Side-chain replacements in an antibody Fv designed against a host attachment protein

The target is a host attachment protein from Pseudomonadota.

Target sequence (residues cited without a prefix): MYHGKPIWVLAANAGFAKLWTAASPSADLEEFKVFENPEARLHERDLTSDLPGRAFDSAGEGRHAMEQQVSPKKEIAIRFAQEIARYLIKNRDAMEKLYVAAGPEFLGLLRQSLNGNWDDDRLVEFSKDYTGLDGRALRSRLPDYL

Starting Fv (heavy chain H: and light chain L:, each numbered sequentially): VH: EVQLQESGPSLVKPSQTLSLTCSVTGDSISIGLWSWIRKFPGNKLEYMGYIIAGGYATYHPSLKSRISITRDTSKNQYYLQLNSVTTEDTATYYCASGPGSVWGAGTTVTVSS VL: DIVLTQSPATLSVTPGDSVSLSCRASQSVFSQLHWYQQKSHESPRLLIKYASTSVSGIPSRFSGSGSGTDFTLSINSVETEDFGMYFCQQDFDNPITFGGGTKLEIK

Here is the predicted structure of the unmutated complex.
Amino acid sequence: MYHGKPIWVLAANAGFAKLWTAASPSADLEEFKVFENPEARLHERDLTSDLPGRAFDSAGEGRHAMEQQVSPKKEIAIRFAQEIARYLIKNRDAMEKLYVAAGPEFLGLLRQSLNGNWDDDRLVEFSKDYTGLDGRALRSRLPDYL
Amino acid sequence: EVQLQESGPSLVKPSQTLSLTCSVTGDSISIGLWSWIRKFPGNKLEYMGYIIAGGYATYHPSLKSRISITRDTSKNQYYLQLNSVTTEDTATYYCASGPGSVWGAGTTVTVSS
Amino acid sequence: DIVLTQSPATLSVTPGDSVSLSCRASQSVFSQLHWYQQKSHESPRLLIKYASTSVSGIPSRFSGSGSGTDFTLSINSVETEDFGMYFCQQDFDNPITFGGGTKLEIK
Repeated sequence: MYHGKPIWVLAANAGFAKLWTAASPSADLEEFKVFENPEARLHERDLTSDLPGRAFDSAGEGRHAMEQQVSPKKEIAIRFAQEIARYLIKNRDAMEKLYVAAGPEFLGLLRQSLNGNWDDDRLVEFSKDYTGLDGRALRSRLPDYL
Repeated sequence: EVQLQESGPSLVKPSQTLSLTCSVTGDSISIGLWSWIRKFPGNKLEYMGYIIAGGYATYHPSLKSRISITRDTSKNQYYLQLNSVTTEDTATYYCASGPGSVWGAGTTVTVSS
Repeated sequence: DIVLTQSPATLSVTPGDSVSLSCRASQSVFSQLHWYQQKSHESPRLLIKYASTSVSGIPSRFSGSGSGTDFTLSINSVETEDFGMYFCQQDFDNPITFGGGTKLEIK
């Protein structure tokens, strides 16, 4: 019988993240926590190019006005990565090991937010956005022995 | 649809152990997070703790010395055990999925001599 | 522990009024704040998740806003079935905590 702490697995992108646990290194994954980033959805649904004044500026003024609207998107992703990282750090003692899967850009933001708080032996990274996978599919992307 | 139902005694004497069962239908308790929450007289809510995969439980620090949350996945049930109760433990006890996505009907437990 | 302070403690209104309920966290919970309604003799039910995300089956007159430490639940045109207790909850940090509640009652 395995007597260690659960293994944690995070799959994340800039708008959505899920946490799973495995009861033992050979066990299946069980989902237990979801993160949603409502600011990412509002930004994507905010059709700022349709605003009369800004649309006119975009058509005739080049990229200056558009850059102001796009810059908040990066800040929103950074804040979401910080949110996830702080949750993981505060719960570090509840996990035996942490697997993190995210696309390259968001993984970099997570890594920056986790910096200095993890032993390399306890953190394994995958440069893939697995947020669309169910637990069985995600488990198949991970080592047989976690 | 997920449904939760609490069962157990409505009256417990001081110093005894309070034991409650949550029966779950419409979802498997081997997936997700399953909670116990109580509401005191005066409408104060306290999140007592939860259980996740592998039977790992997390408890409110004030209860940690006397609380236990366990599960039986074959019965699709999870349990609350609260030791050494006092009259201050008189409350309505709820089980809930996740942090509070779906709640049971609640069971009122009075601690009295 | 993250303390959630709800105000006002009691809010007396006439059906048709629009109201706002406040929840303030003692430290940032980002968007991990949720709103519940509990009517007399009923279990709590989830109204709004992640500060502002609507929940299936909840009337559109309920909406949420805020992030960080300051959050608002808004009810546009209160109906008679809306009277009861309202609680905020954070699940960003353990222990998970609730606010003290706001009682919405008929004037």

Every structure and every effect on binding described here is a computer prediction, not a measurement.

1. The replacement H:Tyr56Ser, in CDR-H2, gives a design superior to the starting Fv by the score. The tyrosine rests against Pro6 in a target loop, whereas the serine makes no lasting contact in this model. The large ring is evidently dispensable, although the lost contact does not explain the gain. This design becomes the running best.

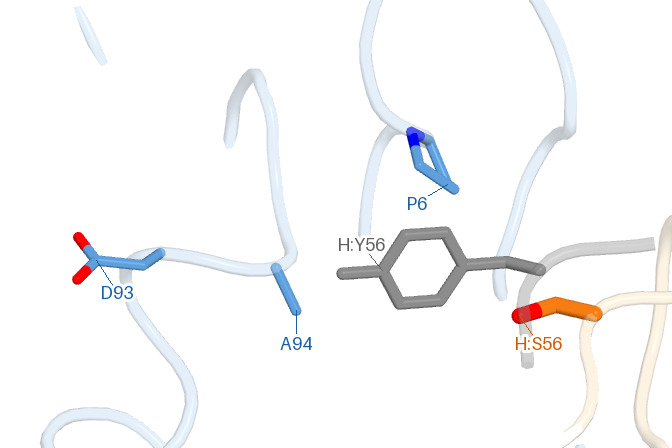
H:Tyr56Ser near target Pro6, Asp93 and Ala94, with the old side chain in gray, the new one in orange and target residues in blue. Here and below, any dashes link polar atoms that lie close in one sampled model; some don't hold up in repeat predictions, and the text doesn't count them.

2. With L:Gln32Asp, in CDR-L1, the design is far inferior to the running best. The glutamine hydrogen-bonds to both Lys33 on a target strand and Glu83 on a helix, but the variant cannot be placed reliably on the target. An amide can donate and accept hydrogen bonds. Aspartate normally only accepts them, and its negative charge may be repelled by Glu83.

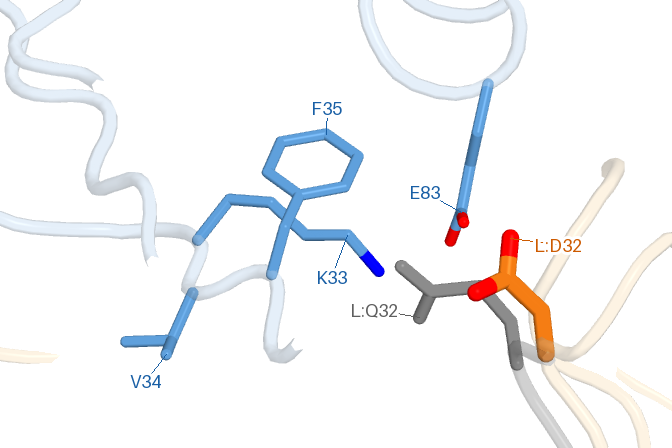
L:Gln32Asp laid onto the earlier pose, with target Lys33, Val34, Phe35 and Glu83.

3. L:Phe92Leu, in CDR-L3, is far inferior by the score. The phenylalanine lies against Arg86 on the target helix, and with leucine no dependable binding mode emerges. A flat aromatic ring suits the face of an arginine, and the smaller, branched leucine may not make up for it in this background.

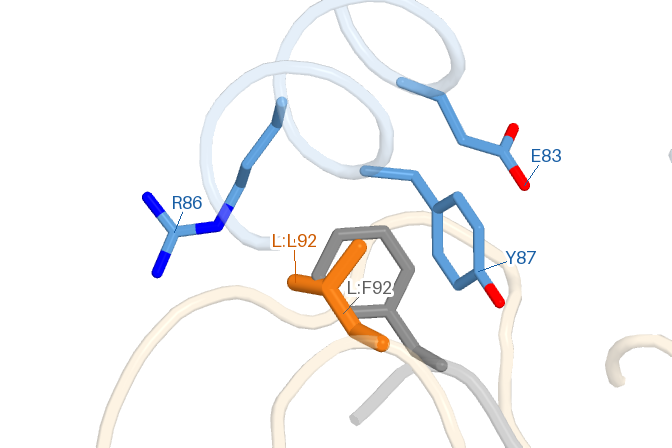
L:Phe92Leu with target Glu83, Arg86 and Tyr87.

4. Introducing L:Gln32Ser makes the design much inferior to the running best. The glutamine's hydrogen bonds to Lys33 and Glu83 give way to an uncertain pose. Serine is neutral and polar but shorter, so it probably cannot span both partners as the chains sit here.

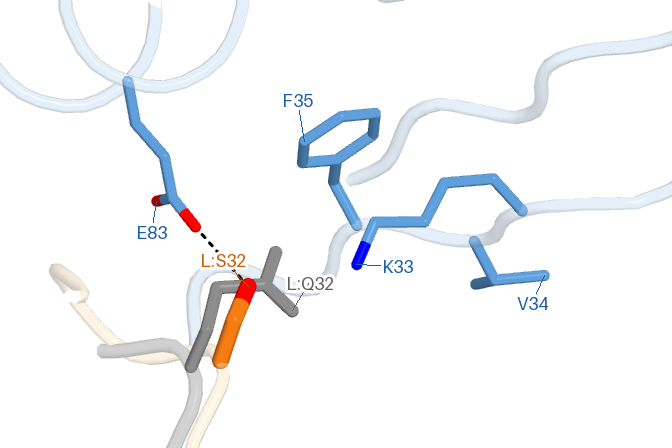
L:Gln32Ser with target Lys33, Val34, Phe35 and Glu83.

5. H:Ser56Tyr, L:Gln32Ser and L:Ser54Leu together are inferior by a wide margin. Neither H:Ser56 nor L:Ser54, in CDR-L2, has a steady target contact beforehand, while L:Gln32 bonds to Lys33 and Glu83. The new pose is again unresolved. L:Gln32Ser alone causes a large loss in design 4, so the other two replacements cannot be judged, except that they do not rescue it.

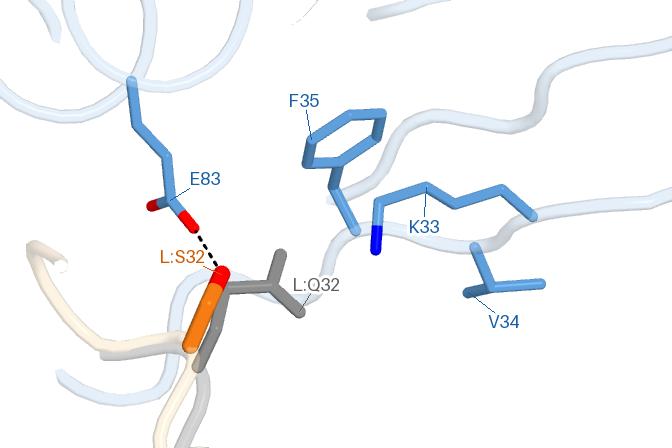
L:Gln32Ser, one of the three replacements, with target Lys33, Val34, Phe35 and Glu83.

6. The combination of H:Ile31Arg, L:Tyr50Lys and L:Phe92Val is far inferior by the score. H:Ile31, in CDR-H1, has no steady contact to lose. L:Tyr50, in CDR-L2, hydrogen-bonds to the backbone of Val34 and leans on Glu36, and L:Phe92 covers Arg86. The variant has no trustworthy placement. Removing two contacting rings is a plausible cause, but the three effects are not separable.

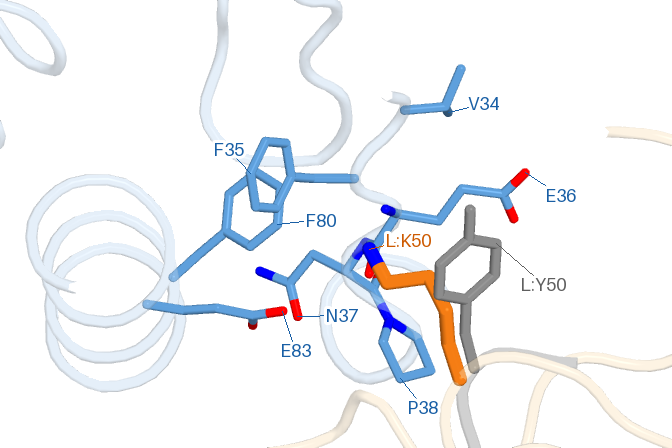
L:Tyr50Lys laid onto the earlier pose, with target residues Val34 to Pro38, Phe80 and Glu83.

7. A much inferior design results from H:Gly54Leu in CDR-H2. The glycine only grazes Ala23 in a target loop, and the leucine variant settles into no clear orientation. Glycine takes little room and allows backbone angles unfavorable to other residues, so leucine may crowd the target or distort the antibody loop.

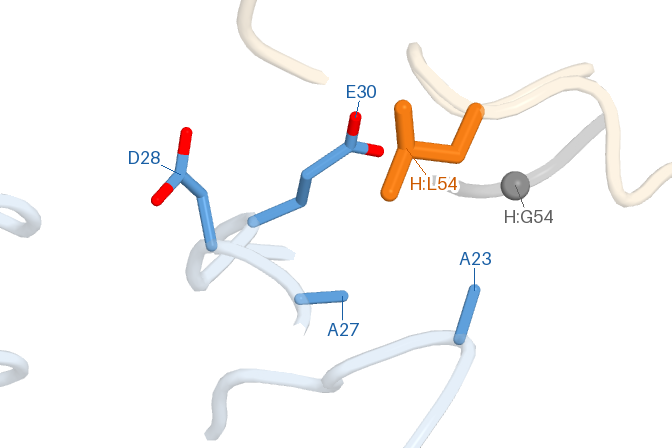
H:Gly54Leu with target Ala23, Ala27, Asp28 and Glu30.

8. L:Ser52Glu, in CDR-L2, proves far inferior to the running best. The serine just brushes Pro38, while the glutamate variant cannot be positioned with confidence. So slight a contact hardly explains the loss. Repulsion is one possibility, since this part of the target carries Glu36 and Glu39.

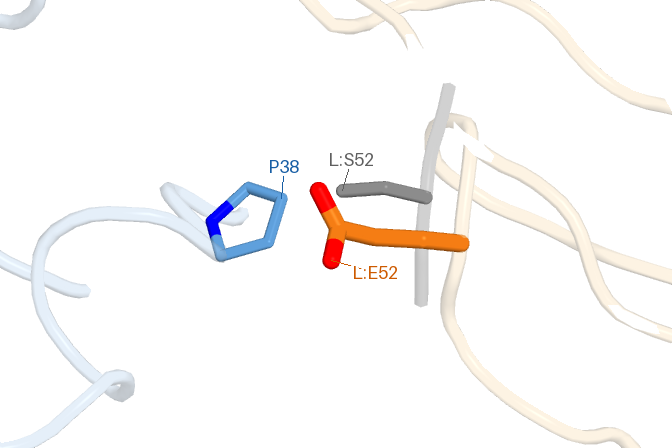
L:Ser52Glu beside target Pro38.

9. Made together, H:Ile31Glu, H:Ala53Leu and L:Ser31Glu are greatly inferior by the score. Beforehand, H:Ile31 has no steady partner, H:Ala53 in CDR-H2 fits against Glu30, and L:Ser31 in CDR-L1 fits against Pro38. Afterward the pose is undetermined. Two small contact residues grow and two negative charges approach a glutamate-rich surface, so crowding, repulsion or both may be responsible.

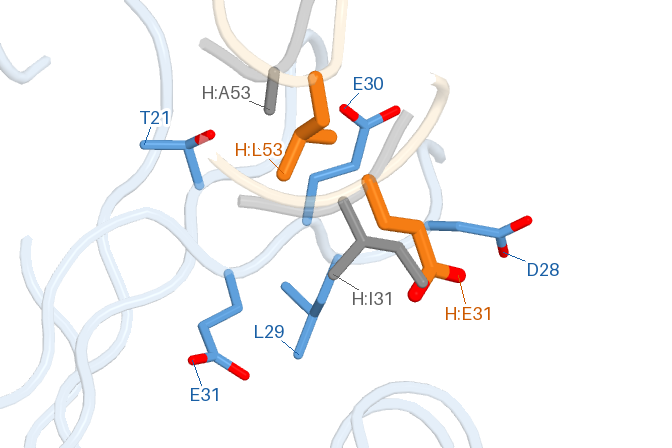
H:Ala53Leu and H:Ile31Glu laid onto the earlier pose, with target Thr21 and residues Asp28 to Glu31.

10. H:Ile29Ser, in CDR-H1, is far superior by the score. Neither side chain holds a steady target contact, but new ones appear elsewhere. H:Ser30 forms a backbone-to-backbone hydrogen bond with Glu31, H:Leu33 settles against Phe32, and L:Thr53 hydrogen-bonds to Glu36. The effect seems indirect: removing the bulky isoleucine may let the loop lie closer along the target strand. This design, which retains H:Tyr56Ser, becomes the running best.

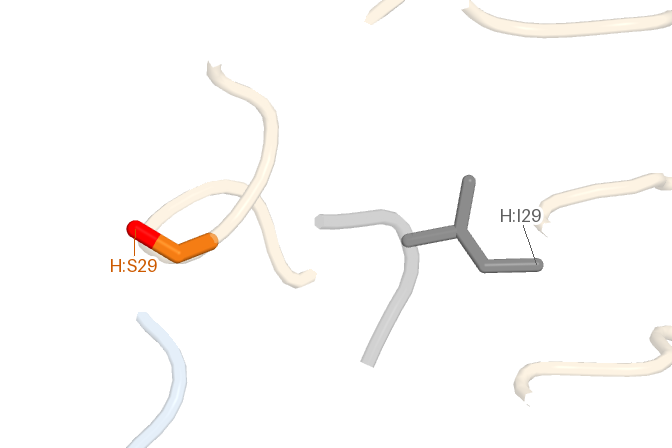
H:Ile29Ser, with the earlier binder laid onto the new pose and no target residue close enough to be drawn.

11. The design carrying H:Ser30Tyr, L:Asp93Asn and L:Asn94Ile is far inferior to the new running best. H:Ser30 supplies the backbone bond to Glu31. In CDR-L3, L:Asp93 lies against Lys90 and forms a salt bridge with it, and L:Asn94 lightly meets Asn91. No reliable pose remains. Neutral asparagine cannot keep the salt bridge, though either of the other replacements may also contribute.

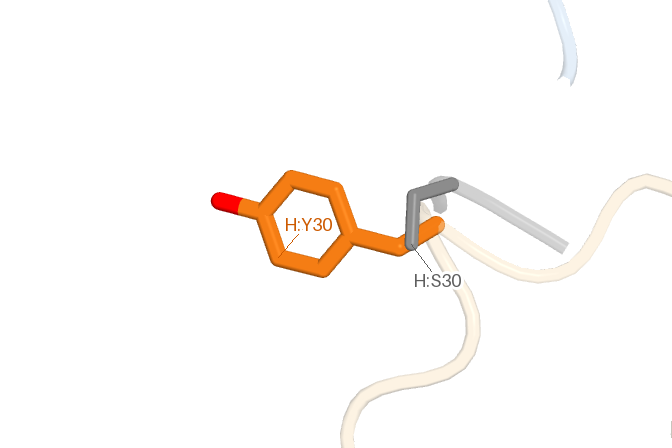
H:Ser30Tyr laid onto the earlier pose, with no target residue close enough to be drawn.

12. H:Ser30Asn with L:Phe30Ile and L:Tyr50Lys is inferior by a large margin. The original residues provide, respectively, the backbone bond to Glu31, a CDR-L1 ring against Glu83 and Arg86, and a ring that contacts Val34 and Glu36 and bonds to the Val34 backbone. The variant's placement is uncertain. Lysine might seem a good partner for Glu36, yet both designs containing L:Tyr50Lys fare poorly, although neither isolates it.

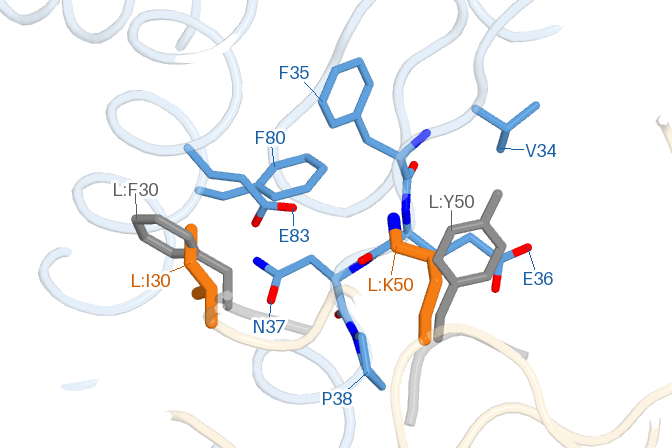
L:Tyr50Lys and L:Phe30Ile laid onto the earlier pose, with target residues Val34 to Pro38, Phe80 and Glu83.

13. L:Phe92Leu, now made in the presence of H:Ser29, is inferior by the score. Phenylalanine reaches both Glu83 and Arg86, and leucine only Arg86. L:Asp93 gains a salt bridge to Arg86, but framework residue L:Lys49 loses one to Glu36. The penalty is milder than in design 3 and the pose is defined, suggesting that the improved heavy-chain contact helps the complex tolerate the smaller side chain.

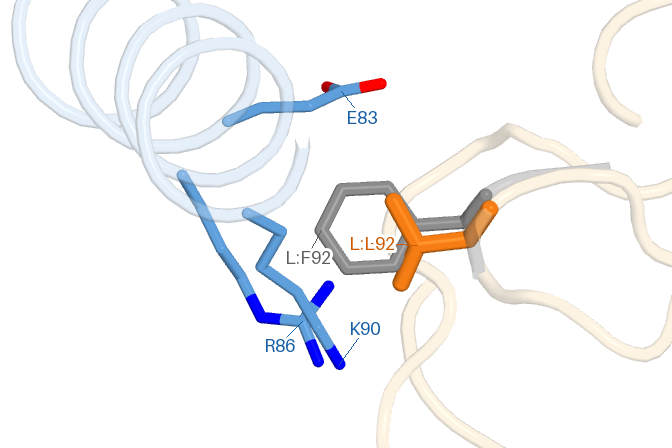
L:Phe92Leu with target Glu83, Arg86 and Lys90.

14. With L:Phe30Tyr, the design is about level with the running best. Phenylalanine rests on Glu83 and Arg86, while tyrosine rests on Arg79 and Glu83, a turn earlier along the helix. Either ring appears to suit these long side chains, and the hydroxyl brings no evident benefit. Phenylalanine is retained.

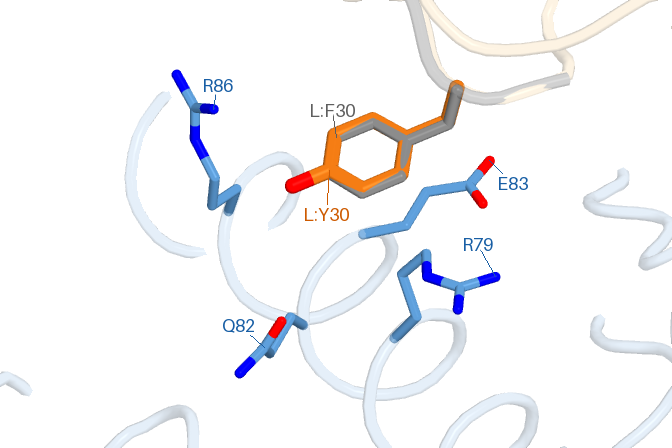
L:Phe30Tyr with target Arg79, Gln82, Glu83 and Arg86.

15. H:Ile31Lys, L:Gln32Ser and L:Phe92Leu together yield a design superior by the score. H:Lys31, like the isoleucine before it, only skims Glu30 and Glu31, though its charge complements them. L:Ser32 gives up the glutamine's contacts with Lys33 and Phe35 but bonds to Glu83 through both backbone and side chain. L:Leu92 keeps contact with Glu83 and Arg86. In addition, the L:Ser28 backbone bonds to Arg86, and L:Phe30 gains Arg79 and Gln82. Both light-chain replacements are harmful alone in earlier designs, so the two smaller residues may jointly let the loops reseat against the helix. No single replacement can be credited, and all three enter the running best.

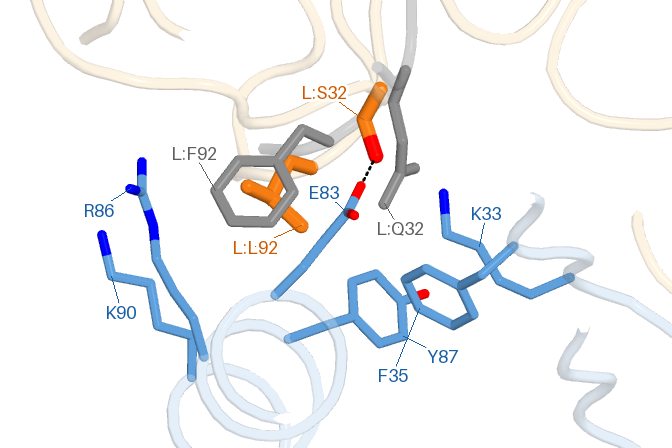
L:Phe92Leu and L:Gln32Ser with target Lys33, Phe35, Glu83, Arg86, Tyr87 and Lys90.

16. By the score, L:Phe30Met is far inferior to this running best. The ring spans Arg79, Gln82 and Glu83, whereas methionine misses Gln82. Also lost are the backbone bonds from L:Ser28 to Arg86 and from L:Ser32 to Glu83, and the contact of L:Leu92 with Arg86. A rigid ring seems to brace the neighboring contacts in a way that a flexible chain does not.

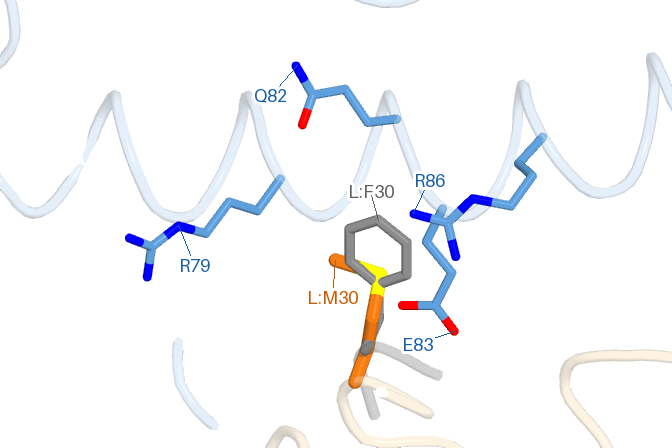
L:Phe30Met with target Arg79, Gln82, Glu83 and Arg86.

17. H:Tyr50Gln, in CDR-H2, leaves the score essentially unchanged. Tyrosine makes only glancing contact with Tyr87 and Asn91, and glutamine has no steady partner. Elsewhere, L:Thr53 gains a hydrogen bond to Arg41. This peripheral ring appears to contribute little, and the replacement is not carried forward.

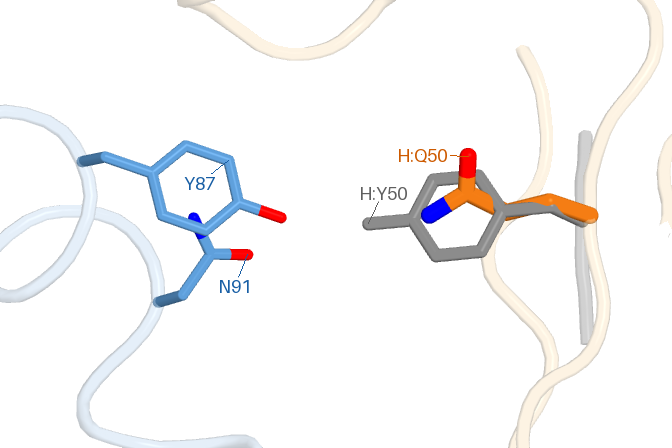
H:Tyr50Gln with target Tyr87 and Asn91.

The best design overall is design 15, which carries H:Ile29Ser, H:Ile31Lys, H:Tyr56Ser, L:Gln32Ser and L:Phe92Leu. It is far superior to the starting Fv by the score, and its interface is predicted with confidence.

Final sequence: VH: EVQLQESGPSLVKPSQTLSLTCSVTGDSSSKGLWSWIRKFPGNKLEYMGYIIAGGSATYHPSLKSRISITRDTSKNQYYLQLNSVTTEDTATYYCASGPGSVWGAGTTVTVSS VL: DIVLTQSPATLSVTPGDSVSLSCRASQSVFSSLHWYQQKSHESPRLLIKYASTSVSGIPSRFSGSGSGTDFTLSINSVETEDFGMYFCQQDLDNPITFGGGTKLEIK

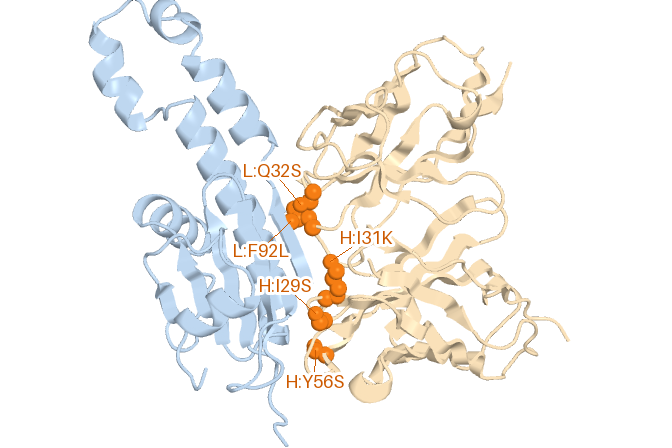
The whole final complex, with the target in pale blue, the binder in pale orange and the side chains that differ from the start as orange spheres.

The predictions favor a binder that holds both the target strand from Glu30 to Glu36 and the helix from Arg79 to Lys90. On the strand, H:Ser30 and H:Gly32 pair with the Glu31 backbone, apparently helped by serine at H:29, while the aliphatic H:Leu33 and H:Ile52 cover Phe32. L:Tyr50 lies along Val34 to Glu36. Opposite charges meet where H:Arg71 faces Glu30, L:Asp91 faces Lys33, and L:Lys49 faces Glu36.

On the helix, the models prefer an aromatic ring at L:30, a neutral hydrogen-bond donor at L:32 for Glu83, and a hydrophobic residue at L:92. They also retain the acid at L:93, opposite Arg86 and Lys90. Serine at L:32 and leucine at L:92 are favored only as a set with H:Lys31, and neither H:50 nor H:56 appears to need a ring. The changes to avoid are added acid at L:32 or L:52, bulk at H:54, and loss of the ring at L:30 or, less certainly, at L:50.